# Fitting a nanobody to a small carrier domain

The surface this nanobody covers is a patchwork: hydrophobic side chains on neighbouring helices, bordered by loops with acidic residues and exposed backbone. It belongs to a carrier domain-containing protein from Budviciaceae.

The target sequence: MDYLQQSKTILSGCLSVPVDRIEADSTLEGLKPGLDSVTFASIMMEVERRVKKEVPAAEWLDLETAADLARILERHGRE

The starting nanobody: QVQLVESGGGLVQAGGSLRLSCAASGRTSRIKVTGWFRQAPGKEREFVAAIALDDGTTYYADSVKGRFTISRDNAKNTVYLQMNSLKPEDTAVYYCAANRFGVYPNNPEMYKYWGQGTQVTVSS

In silico complex, binder last:
Amino acid sequence: MDYLQQSKTILSGCLSVPVDRIEADSTLEGLKPGLDSVTFASIMMEVERRVKKEVPAAEWLDLETAADLARILERHGRE
Amino acid sequence: QVQLVESGGGLVQAGGSLRLSCAASGRTSRIKVTGWFRQAPGKEREFVAAIALDDGTTYYADSVKGRFTISRDNAKNTVYLQMNSLKPEDTAVYYCAANRFGVYPNNPEMYKYWGQGTQVTVSS
């Protein structure tokens, strides 16, 4: 499973940014200046929909990059 | 890195008022929510109030609605909690907390940065 590609797909949809503009080190705020809490919530909801469970709140506190989101998907996308 | 420092706690008689301040320093430009939580001895930390720093939306626990007012001064990076009509049940250590996003502002686990706390004691 390519978790970085999943991360890019989620960010592309939630931030309205072409997927080919997203790199592993792209920051969420760099991709969407002025990122607000509603948009951040949509990212959280899409991750939880894909992993089919609630993700612990602590996972979100340090989320900065597409790679960070990929790590969350990987940690919670496995049995 | 963000540091939060609370001030304004103390001893007050029931029916009195106090104003708490939460001064933020460091990389504060990304902080979008500041909240107040409190913890009495032997109890869980509980939500008191929060304010979204971008649009000013406020949130209050039912137990403090109408008595407490949260406000902000973005130029000073400071959030205030005006506590009126204080009751002995309000006695607790009060903590300010902050995060980049105001998702679930009543959940303490959604806050990355925490102050050290200030004691509020309401005598009868």
């Amino acid at each position: 499973m390519d978790y970085l590609q999943q991360s890019k797909t989620i960010l592309s949809g939630c931030l309205s940014v072409p997927v080919d503009r997203i790199e592993a080190d792209s920051t969420l705020e760099g991709l969407k200046p002025g990122l607000d809490s509603v948009t951040f919530a949509s990212i959280m909801m899409e991750v939880e929909r894909r992993v089919k469970k609630e993700v612990p709140a602590a996972e979100w506190l340090d989320l900065e990059t597409a790679a960070d989101l990929a790590r969350i998907l990987e940690r919670h996308g496995r049995e | 890195q963000v540091q939060l420092v609370e001030s304004g706690g103390g001893l007050v008689q029931a029916g009195g008022s106090l104003r708490l301040s939460c001064a933020a320093s460091g990389r504060t430009s990304r902080i979008k929510v500041t909240g107040w939580f409190r913890q009495a001895p032997g109890k869980e930390r509980e939500f008191v109030a929060a304010i979204a720093l971008d649009d000013g939306t406020t949130y209050y626990a039912d137990s403090v609605k109408g008595r407490f007012t949260i406000s902000r001064d973005n130029a000073k990076n400071t959030v205030y909690l005006q506590m009126n009509s204080l009751k002995p049940e309000d006695t607790a250590v009060y903590y300010c907390a902050a995060n980049r996003f105001g998702v679930y502002p009543n959940n303490p686990e959604m806050y990355k940065y925490w102050g050290q706390g200030t004691q509020v004691t309401v005598s009868s």

Both chains are numbered sequentially, without an antibody numbering scheme. All structures and binding effects here come from computation, and none has been measured.

At the start, the binder's CDR3 makes most of the contacts. Its F101, V103 and M110 rest against the target, while its R100 and K112 pair with the target's E64 and D62, respectively. The binder's R30, in CDR1, also reaches E64. Each design is built from and compared with the best so far, the working design.

## 1. What do F101W and K112R do together?

With both CDR3 mutations, the nanobody is a better predicted binder. Tryptophan keeps phenylalanine's contacts with the target's L35, D36 and F40, and trades S37 for E29. Arginine, like lysine, lies against the target's L61 and forms a salt bridge with D62. The larger ring may cover more surface, but this design cannot apportion the credit. Both mutations enter the working design.

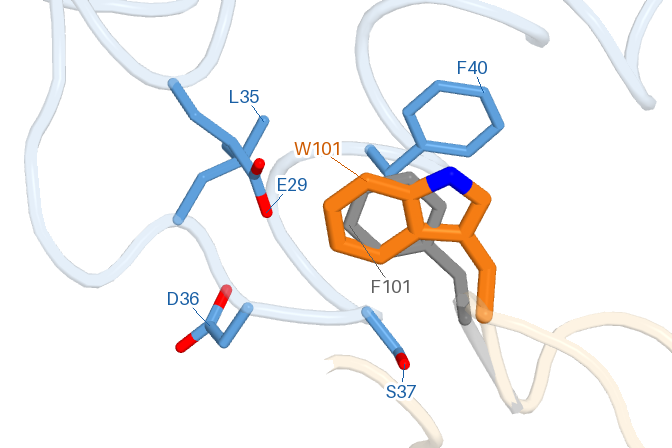
F101W, with the old side chain in gray, the new one in orange and the target's E29, L35, D36, S37 and F40 in blue. Here and below, any dashes link polar atoms that lie close in one sampled model; a bond that most other predictions lack is treated as absent in the text.

## 2. How does lysine fare at position 101?

W101K is far inferior by the score, and no reliable binding arrangement emerges. A flexible, charged chain is probably a poor substitute for a broad ring against the target's L35 and F40, even with acidic residues nearby.

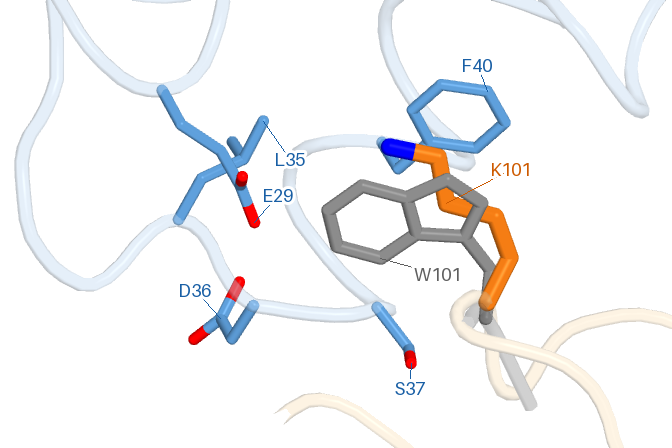
W101K laid onto the earlier design's pose, near the target's E29, L35, D36 and F40.

## 3. What happens with threonine at position 103?

V103T gives a much poorer predicted binder, with no dependable placement on the target. The CDR3 valine sits against the target's S37, A41 and M44. Threonine has nearly the same shape, so the likely cost is a hydroxyl in a mostly nonpolar spot.

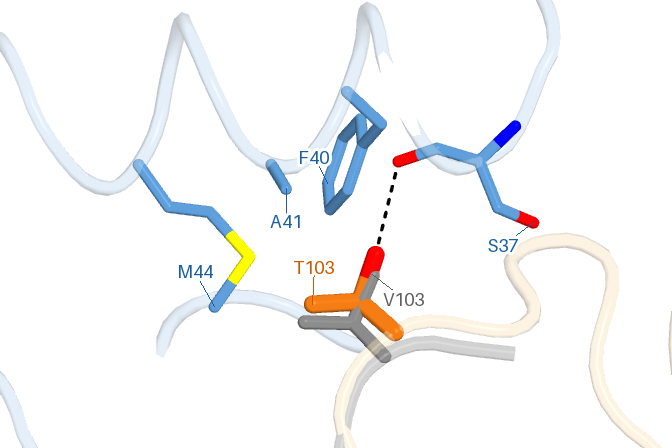
V103T beside the target's S37, F40, A41 and M44.

## 4. What does tyrosine do at position 112?

By the score, R112Y is far inferior, and the modelled complex becomes uncertain. Tyrosine could in principle lean on the target's L61, but it has no positive charge for D62, which may be the problem.

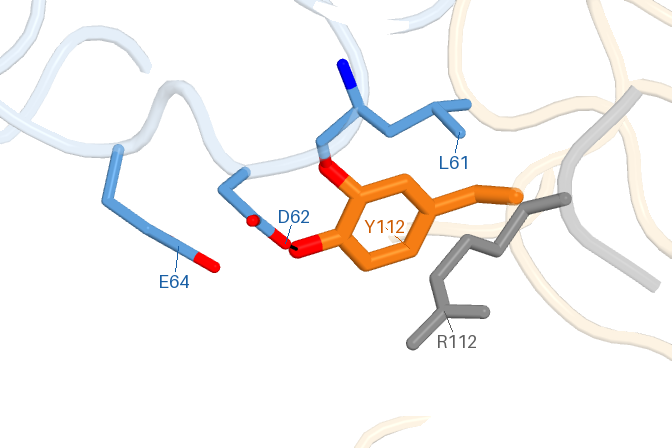
R112Y near the target's L61, D62 and E64.

## 5. What follows from glutamate at position 108?

P108E makes a better predicted binder and is carried forward. Neither residue touches the target consistently at this CDR3 position, so the effect looks indirect: perhaps removing proline lets the loop settle differently.

Elsewhere, the binder's K32 gains a hydrogen bond to the target's L35 backbone. The binder's W101 gives up contact with the target's D36, but bonds to the W60 backbone and, through its own backbone, to S37. The binder's G102 loses its bond to S37.

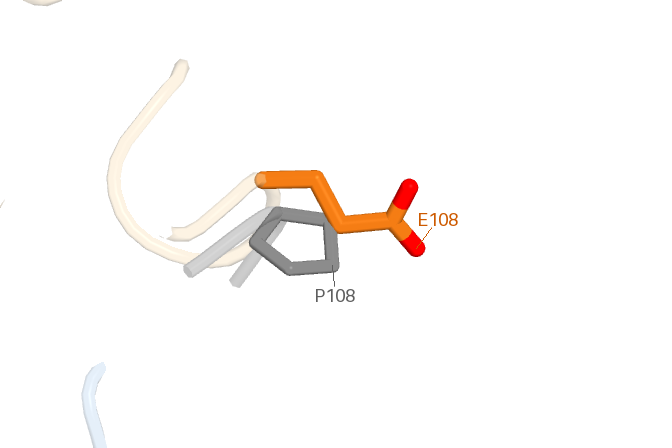
P108E, with no target residue close enough to be drawn.

## 6. How do R30Y and G102N work as a pair?

The pair is inferior by the score. In the working design, the binder's R30 forms salt bridges with the target's E29 and E64, whereas tyrosine finds no steady partner. The new N102 bonds through its backbone to the target's S37, and W101 touches D36 again, but all three hydrogen bonds gained with P108E disappear. Either mutation could be responsible.

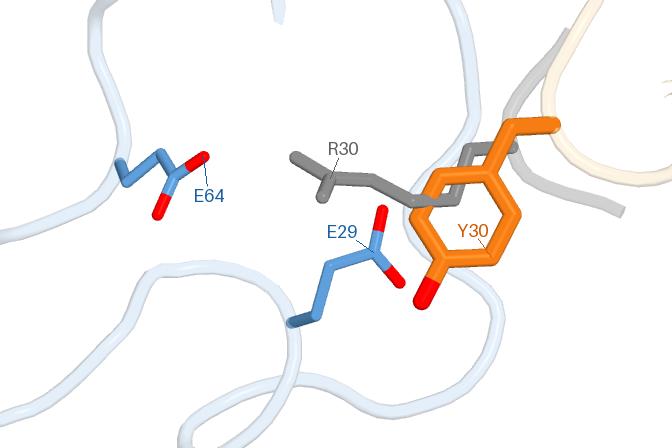
R30Y beside the target's E29 and E64.

## 7. What about K32Q with E109M?

This combination is a far poorer predicted binder, and its position on the target is unresolved. It replaces the CDR1 lysine that bonds to the target's L35 backbone and a CDR3 glutamate that only grazes A57 and L61. Losing the lysine's bond is a plausible cause, though the two effects cannot be separated.

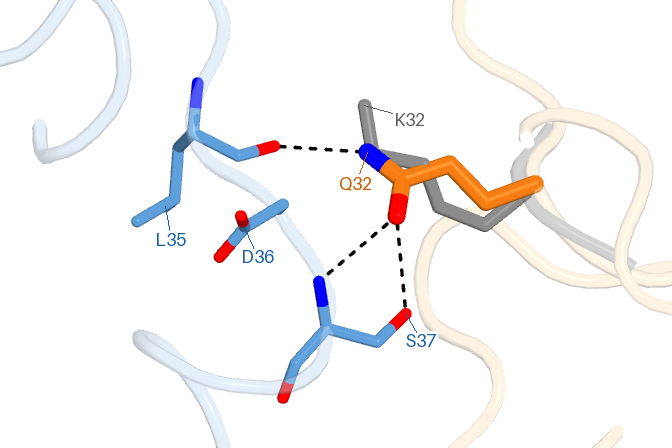
K32Q near the target's L35, D36 and S37.

## 8. What does tyrosine do at position 100?

R100Y proves far inferior by the score and yields no trustworthy complex. The CDR3 arginine pairs with the target's E29 and E64 and bonds to the L63 backbone. Tyrosine both removes the charge and adds a rigid ring, and this design alone cannot say which matters.

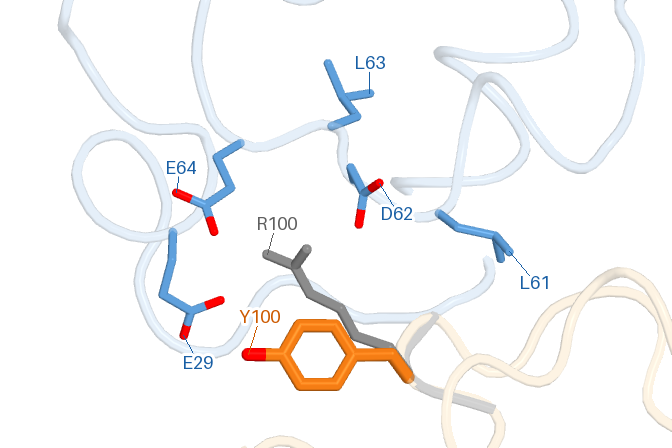
R100Y among the target's E29, L61, D62, L63 and E64.

## 9. How does tryptophan fare at position 110?

M110W is a much better predicted binder and becomes the working design. Methionine at this CDR3 position rests only on the target's A57 by now, while tryptophan spreads across F40, M44, A57 and W60. Its broad, flat ring seems well suited to this hydrophobic helical patch.

The binder's W101 also gains contact with the target's L63, while V103 loses its contacts with S37, A41 and M44.

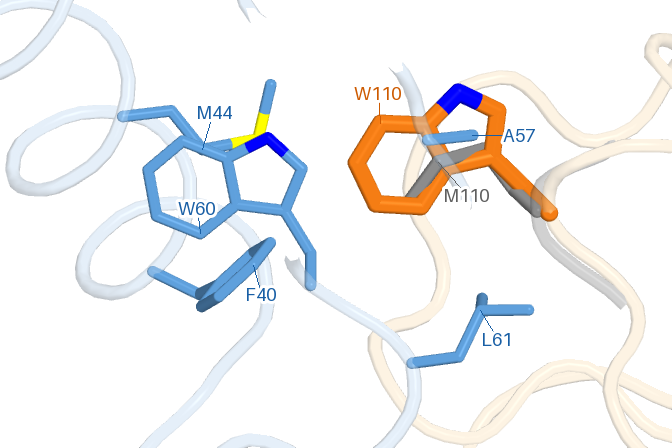
M110W with the target's F40, M44, A57, W60 and L61.

## 10. What happens when R100Y is joined by R112S?

The result is far inferior by the score, with no convincing docked arrangement. Two arginines go at once, one pairing with the target's E29 and E64, the other with D62. R100Y was already costly alone, so little can be concluded about serine.

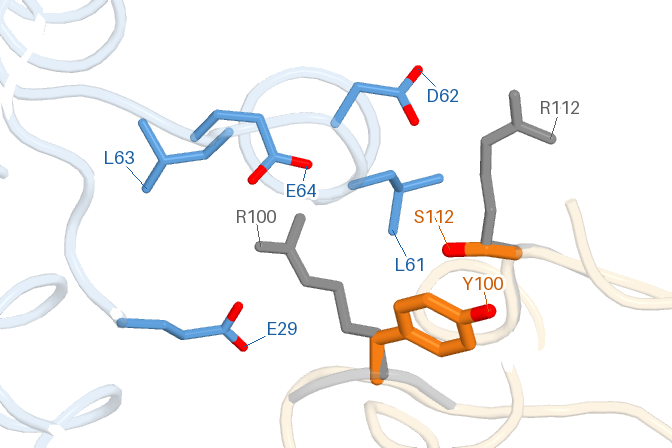
R100Y and R112S laid onto the earlier design's pose, near the target's E29, D62 and E64.

## 11. What does tyrosine do at position 102?

G102Y leaves the nanobody a much poorer predicted binder. Glycine only brushes the target's S37, while tyrosine bonds to it through the backbone, and the binder's V103 regains the target's M44. However, the binder's K32 and W101 lose the same three hydrogen bonds as in the G102N design. That repetition suggests a side chain here disturbs the loop's fit.

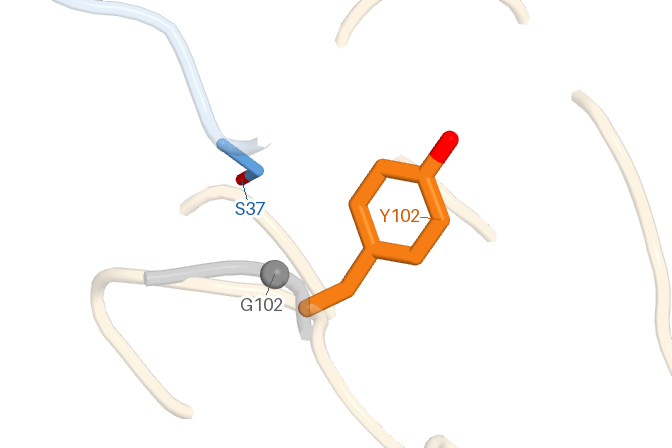
G102Y next to the target's S37.

## 12. How does histidine compare at position 112?

R112H is inferior by the score. Histidine still touches the target's L61, but the salt bridge to D62 becomes a hydrogen bond. A shorter, mostly neutral side chain appears to do only part of arginine's job.

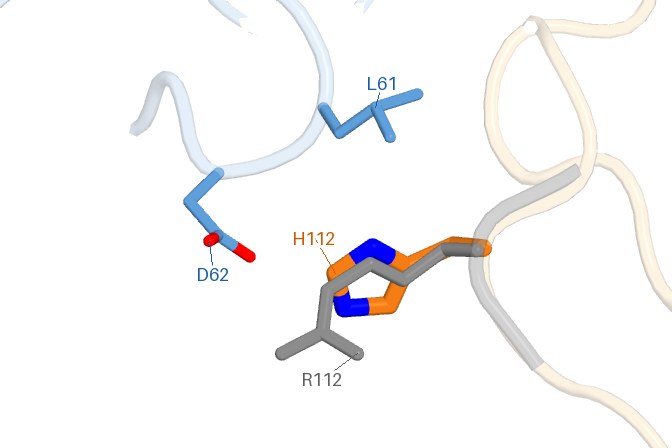
R112H beside the target's L61 and D62.

## 13. What follows from alanine at position 110?

With W110A, the design is a far poorer predicted binder. Tryptophan's coverage of the target's F40, M44, A57 and W60 shrinks to glancing contact with A57 and L61, and the binder's W101 loses the target's L63. The binder's V103 and Y104 now touch M44, and Y104 also reaches A57, but they apparently cannot replace the ring.

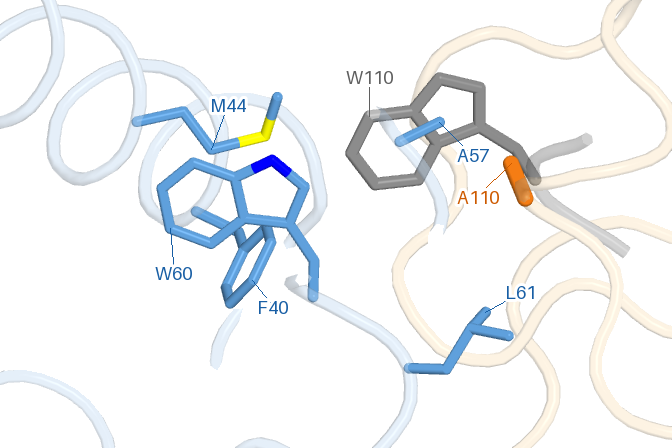
W110A with the target's F40, M44, A57, W60 and L61.

## 14. What about methionine at position 100?

R100M is about level by the score, so the working design keeps arginine. Methionine makes no steady contact, giving up salt bridges to the target's E29 and E64 and hydrogen bonds to the L61 and L63 backbone. The binder's R30 loses its salt bridges too, though it still touches E29, and W101 loses its bond to S37.

The contacts do not explain why this costs so little. The result does suggest that tyrosine's trouble here involves its shape more than the missing charge.

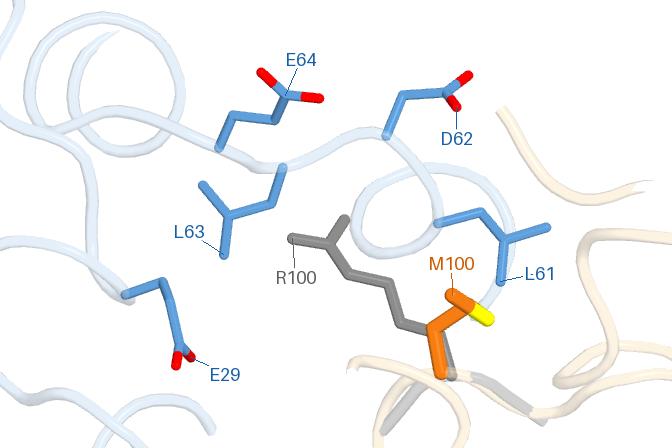
R100M among the target's E29, L61, D62, L63 and E64.

## 15. What does reversing the charge at position 112 do?

R112E produces a much poorer predicted binder. Glutamate hardly reaches the target's L61, and the salt bridge to D62 is gone, with repulsion likely in its place. The binder's R30 and R100 also lose their pairing with the target's E29, and W101 its bond to S37.

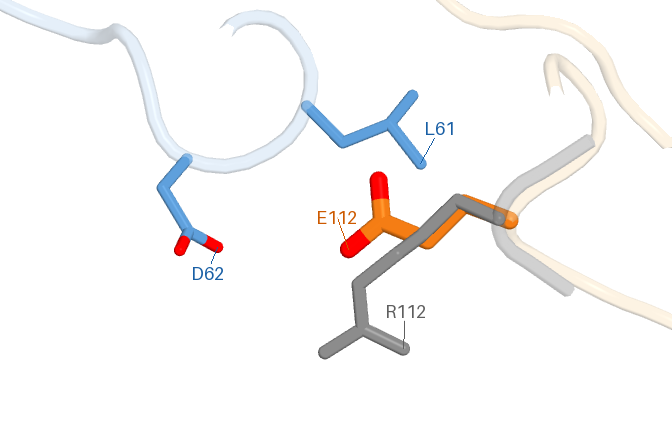
R112E near the target's L61 and D62.

## 16. What happens if position 101 returns to phenylalanine?

By the score, W101F is far inferior. Tryptophan touches the target's L35, F40 and L63 and hydrogen bonds to S37 and the W60 backbone, while phenylalanine keeps only F40. The binder's R30 and R100 lose their salt bridges to the target's E29 as well. Tryptophan's extra area and ring NH probably both help in this setting.

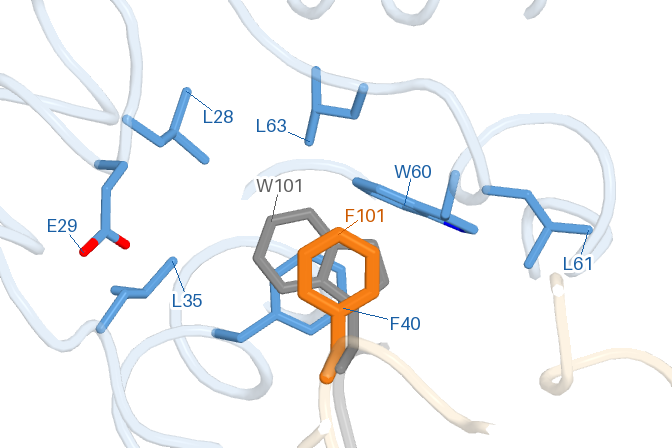
W101F surrounded by the target's L28, E29, L35, F40, W60, L61 and L63.

## 17. How do R100L and G102Y behave together?

Together they make a far poorer predicted binder that cannot be placed with confidence. Leucine lacks arginine's means of pairing with the target's E29 and E64, but so does the tolerated methionine. G102Y, next to the target's S37, was damaging alone, so leucine's share remains unknown.

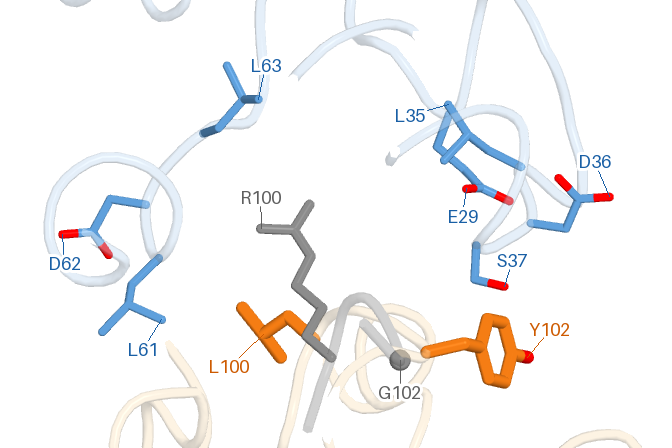
R100L and G102Y near the target's E29, S37, L61, D62 and L63.

## 18. What do K32L and W101L do as a pair?

The two leucines are far inferior by the score. The binder's L32 lies against the target's D36, S37 and F40, but lysine's bond to the L35 backbone is gone. L101 touches the target's F40 and W60 without tryptophan's hydrogen bonds, and the binder's V103 and W110 both lose F40. Nonpolar contact seems not to make up for these losses, though neither mutation is isolated.

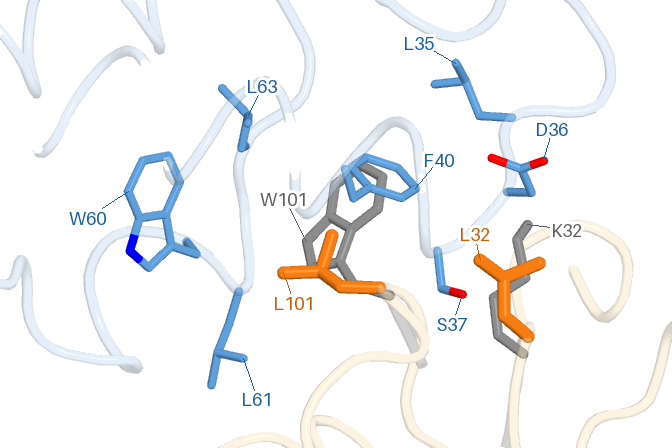
W101L and K32L with the target's L35, D36, S37, F40 and W60.

## What this target wants from a binder

The best overall is design 9, which carries F101W, P108E, M110W and K112R. It is a far better predicted binder than the starting nanobody, and its interface is modelled with confidence.

Its sequence: QVQLVESGGGLVQAGGSLRLSCAASGRTSRIKVTGWFRQAPGKEREFVAAIALDDGTTYYADSVKGRFTISRDNAKNTVYLQMNSLKPEDTAVYYCAANRWGVYPNNEEWYRYWGQGTQVTVSS

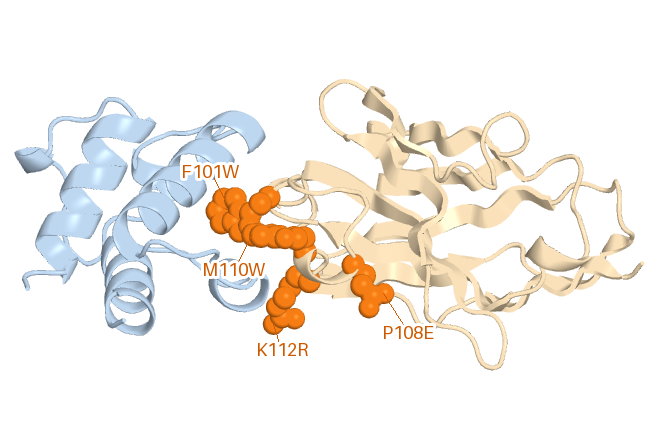
The whole final complex, with the target in pale blue, the binder in pale orange and the side chains that differ from the start as orange spheres.

The predictions favor two tryptophans at the centre of the interface. The binder's W110 covers the target's F40, M44, A57 and W60, while W101 combines contact with L35, F40 and L63 with hydrogen bonds to S37 and the W60 backbone. Around them, the predictions favor a positive side chain at binder position 112 facing the target's D62, glycine at 102, nonpolar valine at 103 and glutamate over proline at 108.

The binder's R30 and K32 look worth keeping, although neither was changed alone. Its R100 makes several polar contacts, yet methionine serves about as well. The changes to avoid, on these predictions, are smaller side chains at 101 or 110, tyrosine at 100 or 102, a hydroxyl at 103, and a neutral or acidic residue at 112.